The site on this target, a DUF7709 domain-containing protein from leotiomyceta, is mostly helical and crowded with charge. Glutamates and aspartates lie among arginines and small nonpolar patches. A binder has to cover those patches while finding partners for the polar groups it shields from water. Here the binder is an antibody Fv, and each mutant is compared with the current lead, the best design so far. All structures and binding effects below are computed predictions, not laboratory measurements.

Target: MAEELQSINNKTLGTEPQSFPVVTLPSGQRVPTGTVGALLVNIKGYDQGDEQARAALTPAIRAAIPVLKGVGLFDLFAPREWIDGGSPGRRLVGELALEADEAKAAS

Starting Fv: VH: EVQLQQSGTVLARPGASVKMSCKASGYNSPPSLTHWVKQRPGQGLEWIGTIIPGTGKTSYNQKFKGKAKLTAVTSASTAYMEVSSLTNEDSAVYYCTRRVYTYGGEMAYWGQGTSVTVSS VL: DVLMTQTPLSLPVSLGDQASISCRSSQSLLDSYGENQLEWYLQKPGQSPKLLIYKGSTRASGVPDRFSGSGSGTDFTLKISRVEAEDLGVYYCFQLKKGLTFGGGTKLEIK

Predicted complex (target, then binder):
Amino acid sequence: MAEELQSINNKTLGTEPQSFPVVTLPSGQRVPTGTVGALLVNIKGYDQGDEQARAALTPAIRAAIPVLKGVGLFDLFAPREWIDGGSPGRRLVGELALEADEAKAAS
Amino acid sequence: EVQLQQSGTVLARPGASVKMSCKASGYNSPPSLTHWVKQRPGQGLEWIGTIIPGTGKTSYNQKFKGKAKLTAVTSASTAYMEVSSLTNEDSAVYYCTRRVYTYGGEMAYWGQGTSVTVSS
Amino acid sequence: DVLMTQTPLSLPVSLGDQASISCRSSQSLLDSYGENQLEWYLQKPGQSPKLLIYKGSTRASGVPDRFSGSGSGTDFTLKISRVEAEDLGVYYCFQLKKGLTFGGGTKLEIK
């Protein structure tokens, strides 16, 4: 949900009480602004974290994936490129994008 | 080393239900999406359905909707399938399988299979 | 639903022969990344299926180079350049583009 991701982004970026707006693209898709920035912060935290920190960050990283797929991020940077980049957090992003593709194929 | 360990052989009577398990070990990262596949004796492979344990989201082959029910317990790394209202047509080996994405490639891991025999 | 048609149903060979197995889909298996969502599996008697080829032509880790996959879109071929005894069993193609479907299988067996 765009509002749920908006809240995640605001917390991740430390901007509260300010809020990043949710915009509606010409396609009709609702996109919380700050999503890429929040994802990059969460990837860095994931890379540096222990198992417990990684488990805590996984829901926030997962929440960004449907929105980023919808705006075409993985058309520009294929999920395999993220996986092969050698970072645990980038690998998680690519794996979650492929999981979403696999789930869509199964639906 | 990734392993999928499935529960043991089941002998069941018509009309009963069976719940089988697929426990993953040696695999620590997403995706955790698990497919279930049926194979009757001497027959081919047939997709039953798919579950994402982390979200509980399921998808079913229309043929098995209402016949199979997929669940998961993420803390135990275990997916479950329940097959209900058993008939002789449900006698089969049932497999679970997962895809694992590796550096530069992919792997598919399969459980050893759970044999279900339905007889009166 | 995507229908997968696999031929032949049975393929008798002598050891050392080349073997060729065909798989056709009712719809293109190319995804939005330009990759074919088609796999080949071998199931030996009494065993679980094992992945040989993914994305139409890429060998899985540990699969001998005598196995090769080719084709694109709707027509795919698995070739075994020199059949060995360990290659005997049933081969399945499998599509992962829409609704996940196996082909009917090809039994590779000794003449």

Residues are numbered sequentially along each chain, not by an antibody scheme, and binder residues are marked VH or VL. In the starting model, VH CDR-H1 lies against target Leu92, Glu99, Glu102 and Ala103, while VH CDR-H3 reaches toward target Arg80, Ile83 and Asp84. Side chains from both VH and VL gather around target Ala106.

## Mutant 1: VH 31

The thing to know about VH p.Pro31Ala is that it is predicted to strengthen the interaction with the target. VH Pro31, in CDR-H1, only grazes target Glu99, whereas the alanine nestles against target Glu95, Leu96 and Glu99. Its neighbors gain hydrogen bonds too: VH Tyr27 to target Arg91, VH Ser29 to target Glu95, and the backbone of VH Pro30 to target Arg62.

Proline's ring restricts the backbone, so removing it plausibly lets the loop settle closer to the helix. This mutant becomes the current lead.

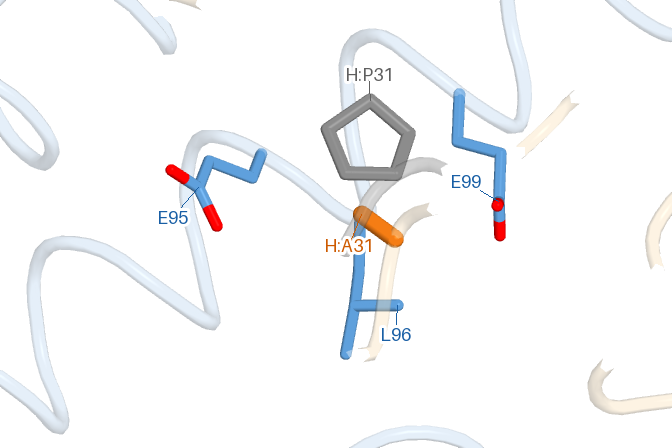
VH p.Pro31Ala with target Glu95, Leu96 and Glu99, showing the old side chain in gray, the new one in orange and target residues in blue. These views use one predicted model apiece and draw its polar contacts as dashes; a bond that most other predictions lack is treated as absent in the text.

## Mutant 2: VH 30, 33, 54 and 59

Set VH p.Pro30Ala + p.Leu33Gly + p.Gly54Ala + p.Ser59Glu against the current lead, and the predicted advantage goes to the lead by a wide margin. The mutant has no reliably modelled position on the target, so we can only examine what it gives up.

VH Pro30 rests on target Thr58 and Leu92. VH Leu33 lies across target Glu99, Glu102 and Ala103, with a backbone hydrogen bond to Glu99. In CDR-H2, VH Gly54 skims target Arg62 and VH Ser59 meets target Ala106. Shrinking the proline and leucine probably removes useful nonpolar surface, but no single replacement can be blamed.

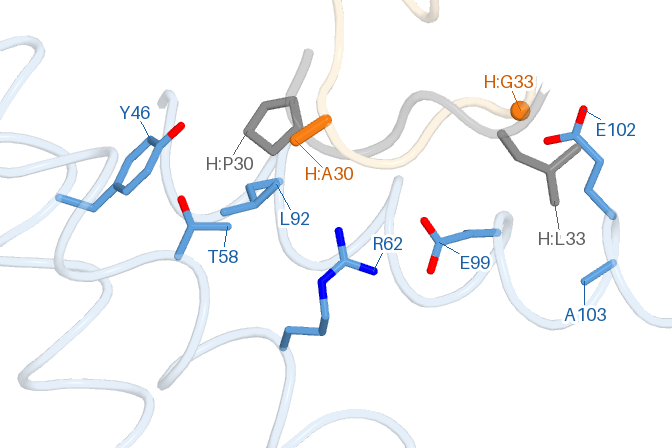
VH p.Pro30Ala + p.Leu33Gly among target Tyr46, Thr58, Arg62, Leu92, Glu99, Glu102 and Ala103.

## Mutant 3: VH 32

The model suggests that VH p.Ser32Asn leaves affinity about where it was. This CDR-H1 residue hydrogen-bonds to target Glu99 through its backbone both before and after, which may explain why the side chain can change. The bond from VH Tyr27 to target Arg91 and the contact of VH Ile52 with target Ala103 disappear at no evident cost. The current lead stays.

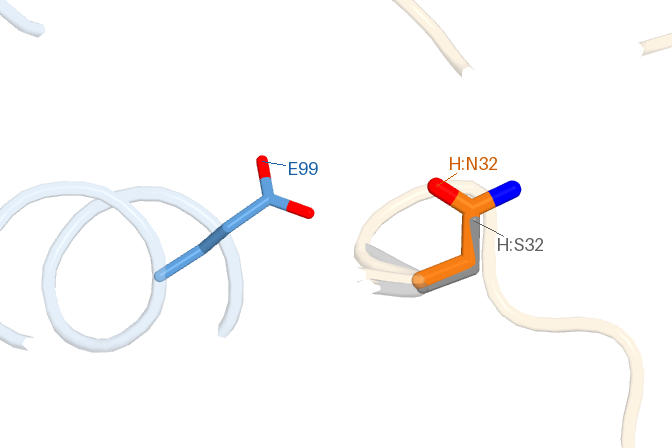
VH p.Ser32Asn beside target Glu99.

## Mutant 4: VH 28

Looking at VH p.Asn28Ser, the predicted binding verdict is neutral. Although the position belongs to CDR-H1, neither side chain keeps up a contact with the target. Exchanging one small polar group for another probably gives the interface little to respond to, and the replacement is not kept.

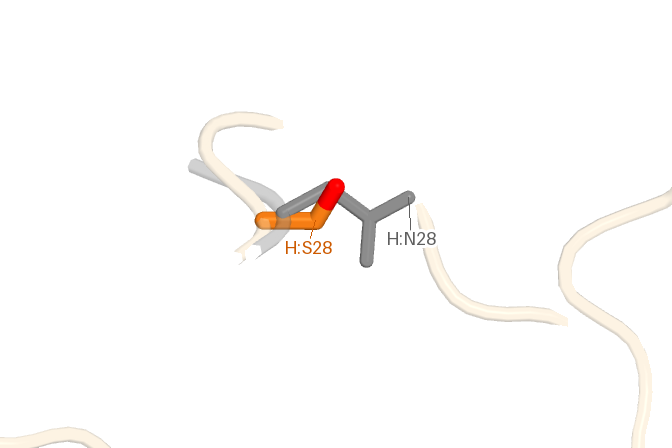
VH p.Asn28Ser, with no target residue near enough to draw.

## Mutant 5: VH 29

With VH p.Ser29Gly in place, the target is predicted to be engaged less well than by the current lead. The serine hydrogen-bonds to target Glu95, while glycine makes no lasting contact. The bond from VH Tyr27 to target Arg91 also goes.

Mutant 3 loses that tyrosine bond without a penalty, so the likelier cause is the missing serine hydroxyl, a natural partner for a carboxylate. Glycine may also loosen the loop. Serine stays.

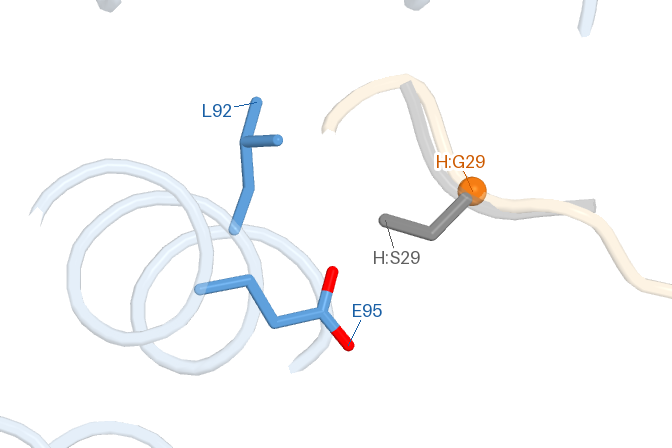
VH p.Ser29Gly near target Leu92 and Glu95.

## Mutant 6: VH 59, 102, 103 and 105

The thing to know about VH p.Ser59Gly + p.Thr102Phe + p.Tyr103Trp + p.Gly105Tyr is that it weakens the modelled interaction. In CDR-H3, VH Phe102 keeps the backbone hydrogen bond to target Arg80, and VH Trp103 sits against target Asp84 as the tyrosine does. VH Tyr105, however, loses the glycine's backbone bond to Arg80 and only brushes it. VH Gly59 largely lets go of target Ala106.

In CDR-H1, the contact of VH Ala31 and the backbone bond of VH Leu33, both with target Glu99, are lost as well. The added aromatic bulk seems to bring no new partners, though the individual effects cannot be separated. The current lead is unchanged.

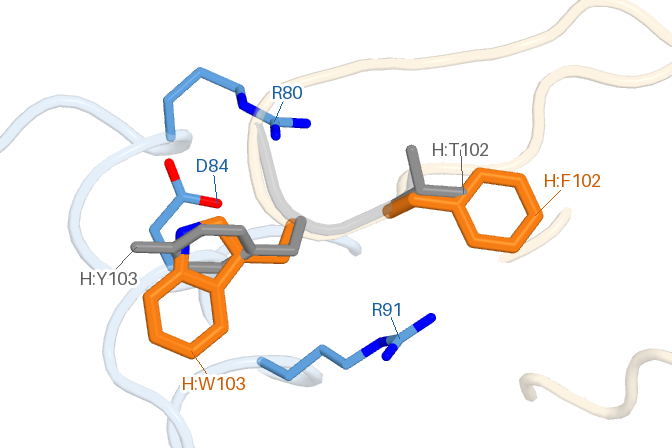
VH p.Thr102Phe + p.Tyr103Trp with target Arg80, Asp84 and Arg91.

## Mutant 7: VH 101

VH p.Tyr101Met against the current lead is roughly a tie in predicted binding. Both versions of this CDR-H3 residue press against target Ile83 and Leu98 and make a backbone hydrogen bond to target Arg91. Methionine's flexible, nonpolar chain apparently covers this patch about as well as an aromatic ring does. With no clear gain, tyrosine is retained.

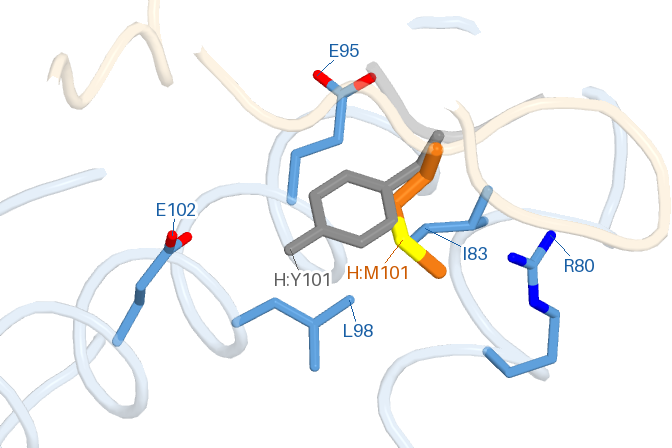
VH p.Tyr101Met with target Arg80, Ile83, Glu95, Leu98 and Glu102.

## Mutant 8: VH 27, 33, 50 and 59

The model suggests that VH p.Tyr27Arg + p.Leu33Asn + p.Thr50Tyr + p.Ser59Asp leaves affinity far lower than before. No dependable binding arrangement emerges, and the set is discarded.

In the current lead, VH Tyr27 hydrogen-bonds to target Arg91 and Glu95, and an arginine here could be repelled by the former. Asparagine makes the packing surface of VH Leu33 polar. VH Thr50 and Ser59 both touch target Ala106, whose small methyl group may be a poor match for a bulky ring and a carboxylate. Any of these could contribute.

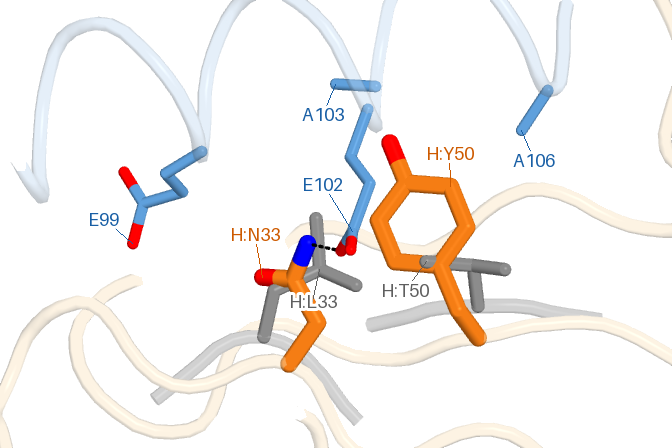
VH p.Leu33Asn + p.Thr50Tyr with target Glu99, Glu102, Ala103 and Ala106.

## Mutant 9: VH 33, 55, 104 and 105

Looking at VH p.Leu33Lys + p.Thr55Trp + p.Gly104Arg + p.Gly105Tyr, the computed binding verdict is strongly unfavorable. The mutant cannot be placed on the target with confidence, so the current lead stands.

Lysine might seem suited to target Glu99 and Glu102, but leucine packs against these residues, and a charge in its place could be costly to bury. Tryptophan greatly enlarges VH Thr55, which touches target Arg62. VH Gly104 and Gly105 make backbone hydrogen bonds to target Asp84 and Arg80, respectively, and large side chains may obstruct so close an approach. These remain untested possibilities.

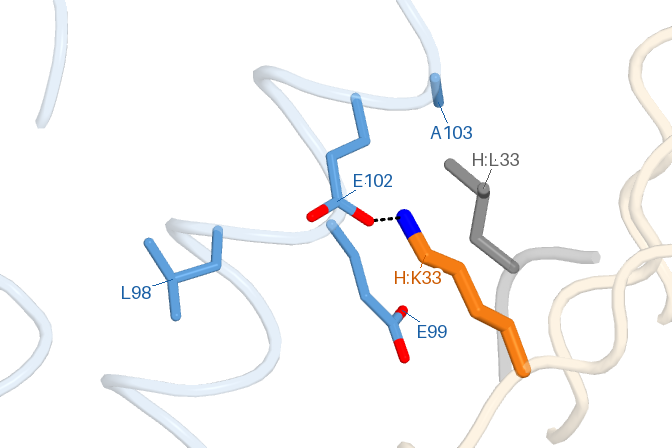
VH p.Leu33Lys with target Leu98, Glu99, Glu102 and Ala103.

## Mutant 10: VH 99

With VH p.Arg99Lys in place, the target is expected to be engaged about as well as by the current lead. Either side chain at this CDR-H3 position makes only marginal contact with target Glu102, and the positive charge is preserved. The bond from VH Tyr27 to target Arg91 again drops out with little consequence. Arginine is kept.

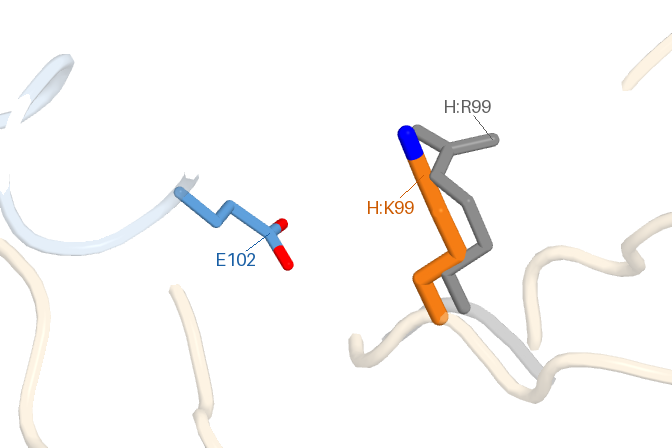
VH p.Arg99Lys beside target Glu102.

## Mutant 11: VH 33, 99, 101 and 103

The thing to know about VH p.Leu33Glu + p.Arg99His + p.Tyr101Phe + p.Tyr103Phe is that it is predicted to weaken the interaction severely. Its placement on the target is uncertain, and it is not carried forward.

The phenylalanines retain the rings that meet target Ile83, Leu98 and Asp84 in the current lead, and mutant 7 suggests that the hydroxyl of VH Tyr101 is dispensable. Charge is a more plausible culprit. VH Glu33 would face target Glu99 and Glu102 just as histidine removes most of the nearby positive charge at VH 99. The combination cannot establish this.

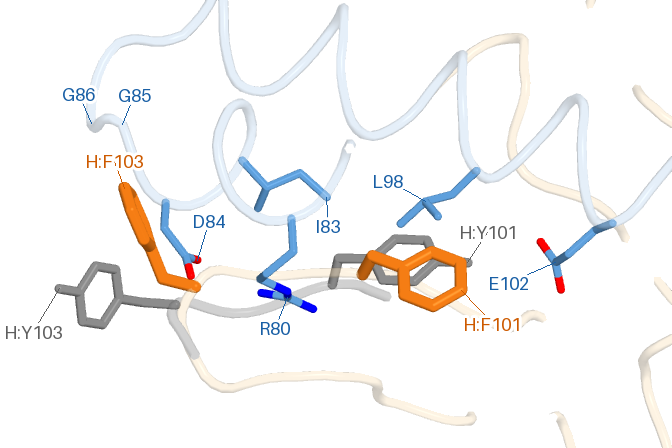
VH p.Tyr101Phe + p.Tyr103Phe, laid onto the earlier design's pose, with target Arg80, Ile83, Asp84, Leu98 and Glu102.

## Mutant 12: VH 27, 55 and 105, and VL 33

Compare VH p.Tyr27Asp + p.Thr55Trp + p.Gly105Glu + VL p.Tyr33Val with the current lead, and predicted binding heavily favors the lead. No trustworthy complex is obtained.

VH Asp27 would put a negative charge near target Glu95, VH Trp55 might crowd target Arg62, and VH Glu105 might disturb the backbone approach to target Arg80. VL Tyr33, in CDR-L1, rests on target Pro79 and hydrogen-bonds to target Asp101, but valine has neither its reach nor its hydroxyl. The damage cannot be apportioned, though it shows that a design can suffer badly with VH Leu33 intact.

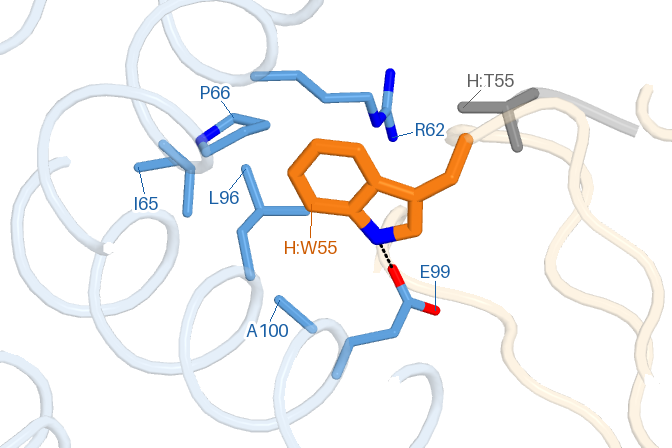
VH p.Thr55Trp with target Arg62, Ile65, Pro66, Leu96, Glu99 and Ala100.

## Mutant 13: VH 59

The model suggests that VH p.Ser59Val leaves affinity lower than before. Locally it looks like a gain, since valine keeps the contact with target Ala106 and adds target Ser107. Farther away, VH Ala31 loses its contact with target Glu99, VH Leu33 loses its backbone bond to that residue, and VH Tyr27 releases target Arg91.

The same Glu99 contacts vanish in mutant 6, which has glycine here. Since both a smaller and a larger residue accompany that loss, serine may help set how the Fv lies along the helix. It stays in the current lead.

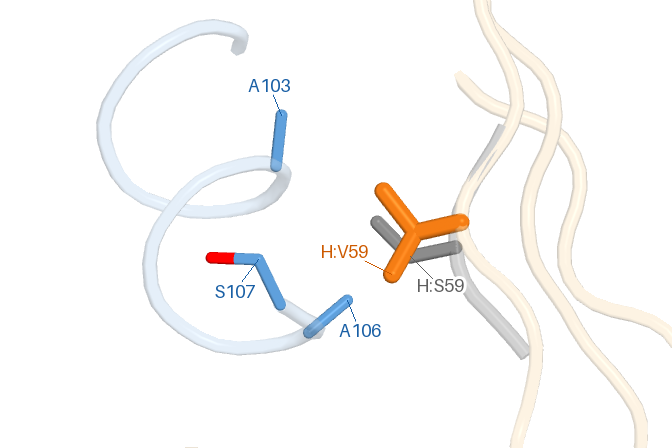
VH p.Ser59Val with target Ala103, Ala106 and Ser107.

## Mutant 14: VH 32, 54, 102 and 108

Looking at VH p.Ser32Asn + p.Gly54Ala + p.Thr102Pro + p.Ala108Val, the computed binding verdict is favorable. All four replacements enter the current lead, although their contacts do not explain the gain.

VH Asn32 and Pro102 keep the backbone bonds to target Glu99 and Arg80, respectively. VH Ala54 skims target Arg62 as glycine does, and VH 108 stays clear of the target. As in mutant 3, VH Tyr27 releases target Arg91 and VH Ile52 releases target Ala103.

The asparagine is neutral on its own, which points to the other replacements or their combination. Proline and alanine restrict the backbone more than the residues they replace, so they may hold the loops in a shape suited to binding.

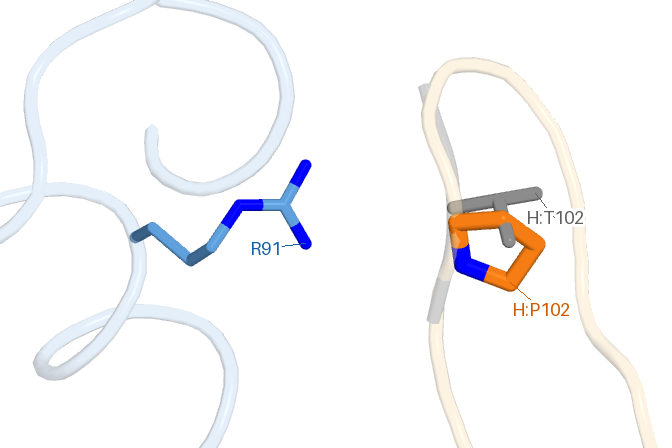
VH p.Thr102Pro near target Arg91.

## Mutant 15: VH 29, 33, 59 and 101

With VH p.Ser29Lys + p.Leu33Phe + p.Ser59Asp + p.Tyr101Arg in place, the target is predicted to be engaged far less well than by the current lead. The model finds no convincing way to seat this mutant, and it is dropped.

The set removes the VH Ser29 hydroxyl that partners target Glu95 and puts a rigid ring where VH Leu33 fits against target Glu99, Glu102 and Ala103. It also brings charges to target Ala106 and to the nonpolar patch of target Ile83 and Leu98. Each is a conceivable cost, but none is isolated.

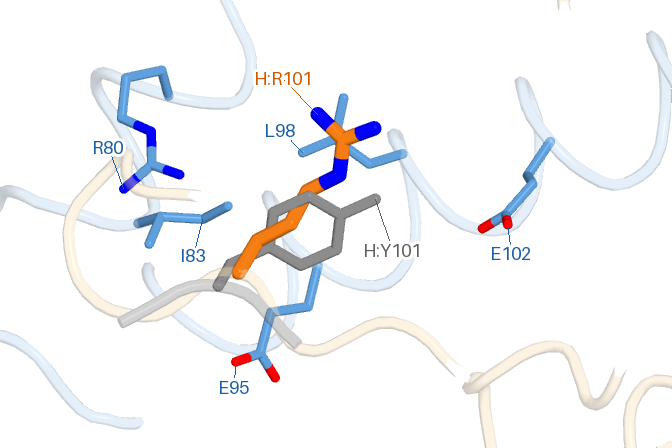
VH p.Tyr101Arg, laid onto the earlier design's pose, with target Arg80, Ile83, Glu95, Leu98 and Glu102.

## The resulting design

The best design is mutant 14, which carries VH p.Pro31Ala + p.Ser32Asn + p.Gly54Ala + p.Thr102Pro + p.Ala108Val. It is predicted to bind far better than the starting Fv, and its interface is modelled with confidence. In this complex, VH Arg99 forms a salt bridge with target Glu102, and VL Tyr33 hydrogen-bonds to target Asp75.

Final Fv: VH: EVQLQQSGTVLARPGASVKMSCKASGYNSPANLTHWVKQRPGQGLEWIGTIIPATGKTSYNQKFKGKAKLTAVTSASTAYMEVSSLTNEDSAVYYCTRRVYPYGGEMVYWGQGTSVTVSS VL: DVLMTQTPLSLPVSLGDQASISCRSSQSLLDSYGENQLEWYLQKPGQSPKLLIYKGSTRASGVPDRFSGSGSGTDFTLKISRVEAEDLGVYYCFQLKKGLTFGGGTKLEIK

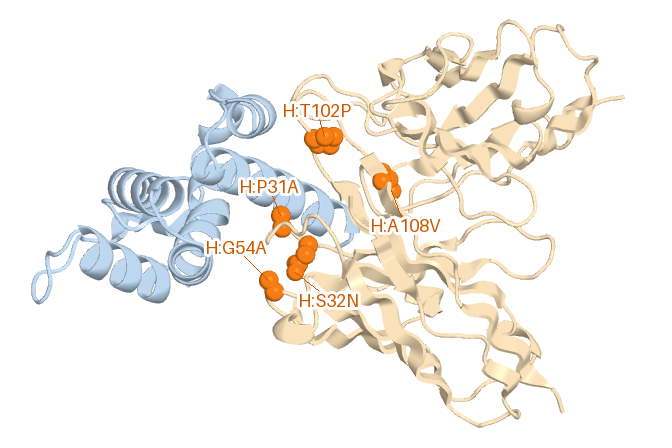
The whole final complex, with the target in pale blue, the binder in pale orange and side chains that differ from the start as orange spheres.

## What this target wants

The predictions favor a CDR-H1 that lies close along the target's acidic helix. That means alanine rather than proline at VH 31 and serine at VH 29 to partner target Glu95. VH Pro30 covers target Leu92, and VH His35 hydrogen-bonds to target Glu102. Leucine is the safest choice at VH 33, since every mutant that replaces it fares far worse, although always alongside other changes.

In CDR-H3, the models accept tyrosine or methionine at VH 101 against target Ile83 and Leu98, and arginine or lysine at VH 99. They favor keeping VH Gly104 and Gly105, whose backbones bond to target Asp84 and Arg80. Around target Ala106, serine is preferred at VH 59, alongside the untouched VH Trp47 and VL Leu100. VH Ala54, Pro102 and Val108 are supported only as a group, together with VH Asn32.

The predictions argue against combinations that add bulk or charge at close contacts, even when an opposite charge lies nearby. They also warn against judging a replacement by its local contacts alone, because a gain at one end of this site can come with losses at the other.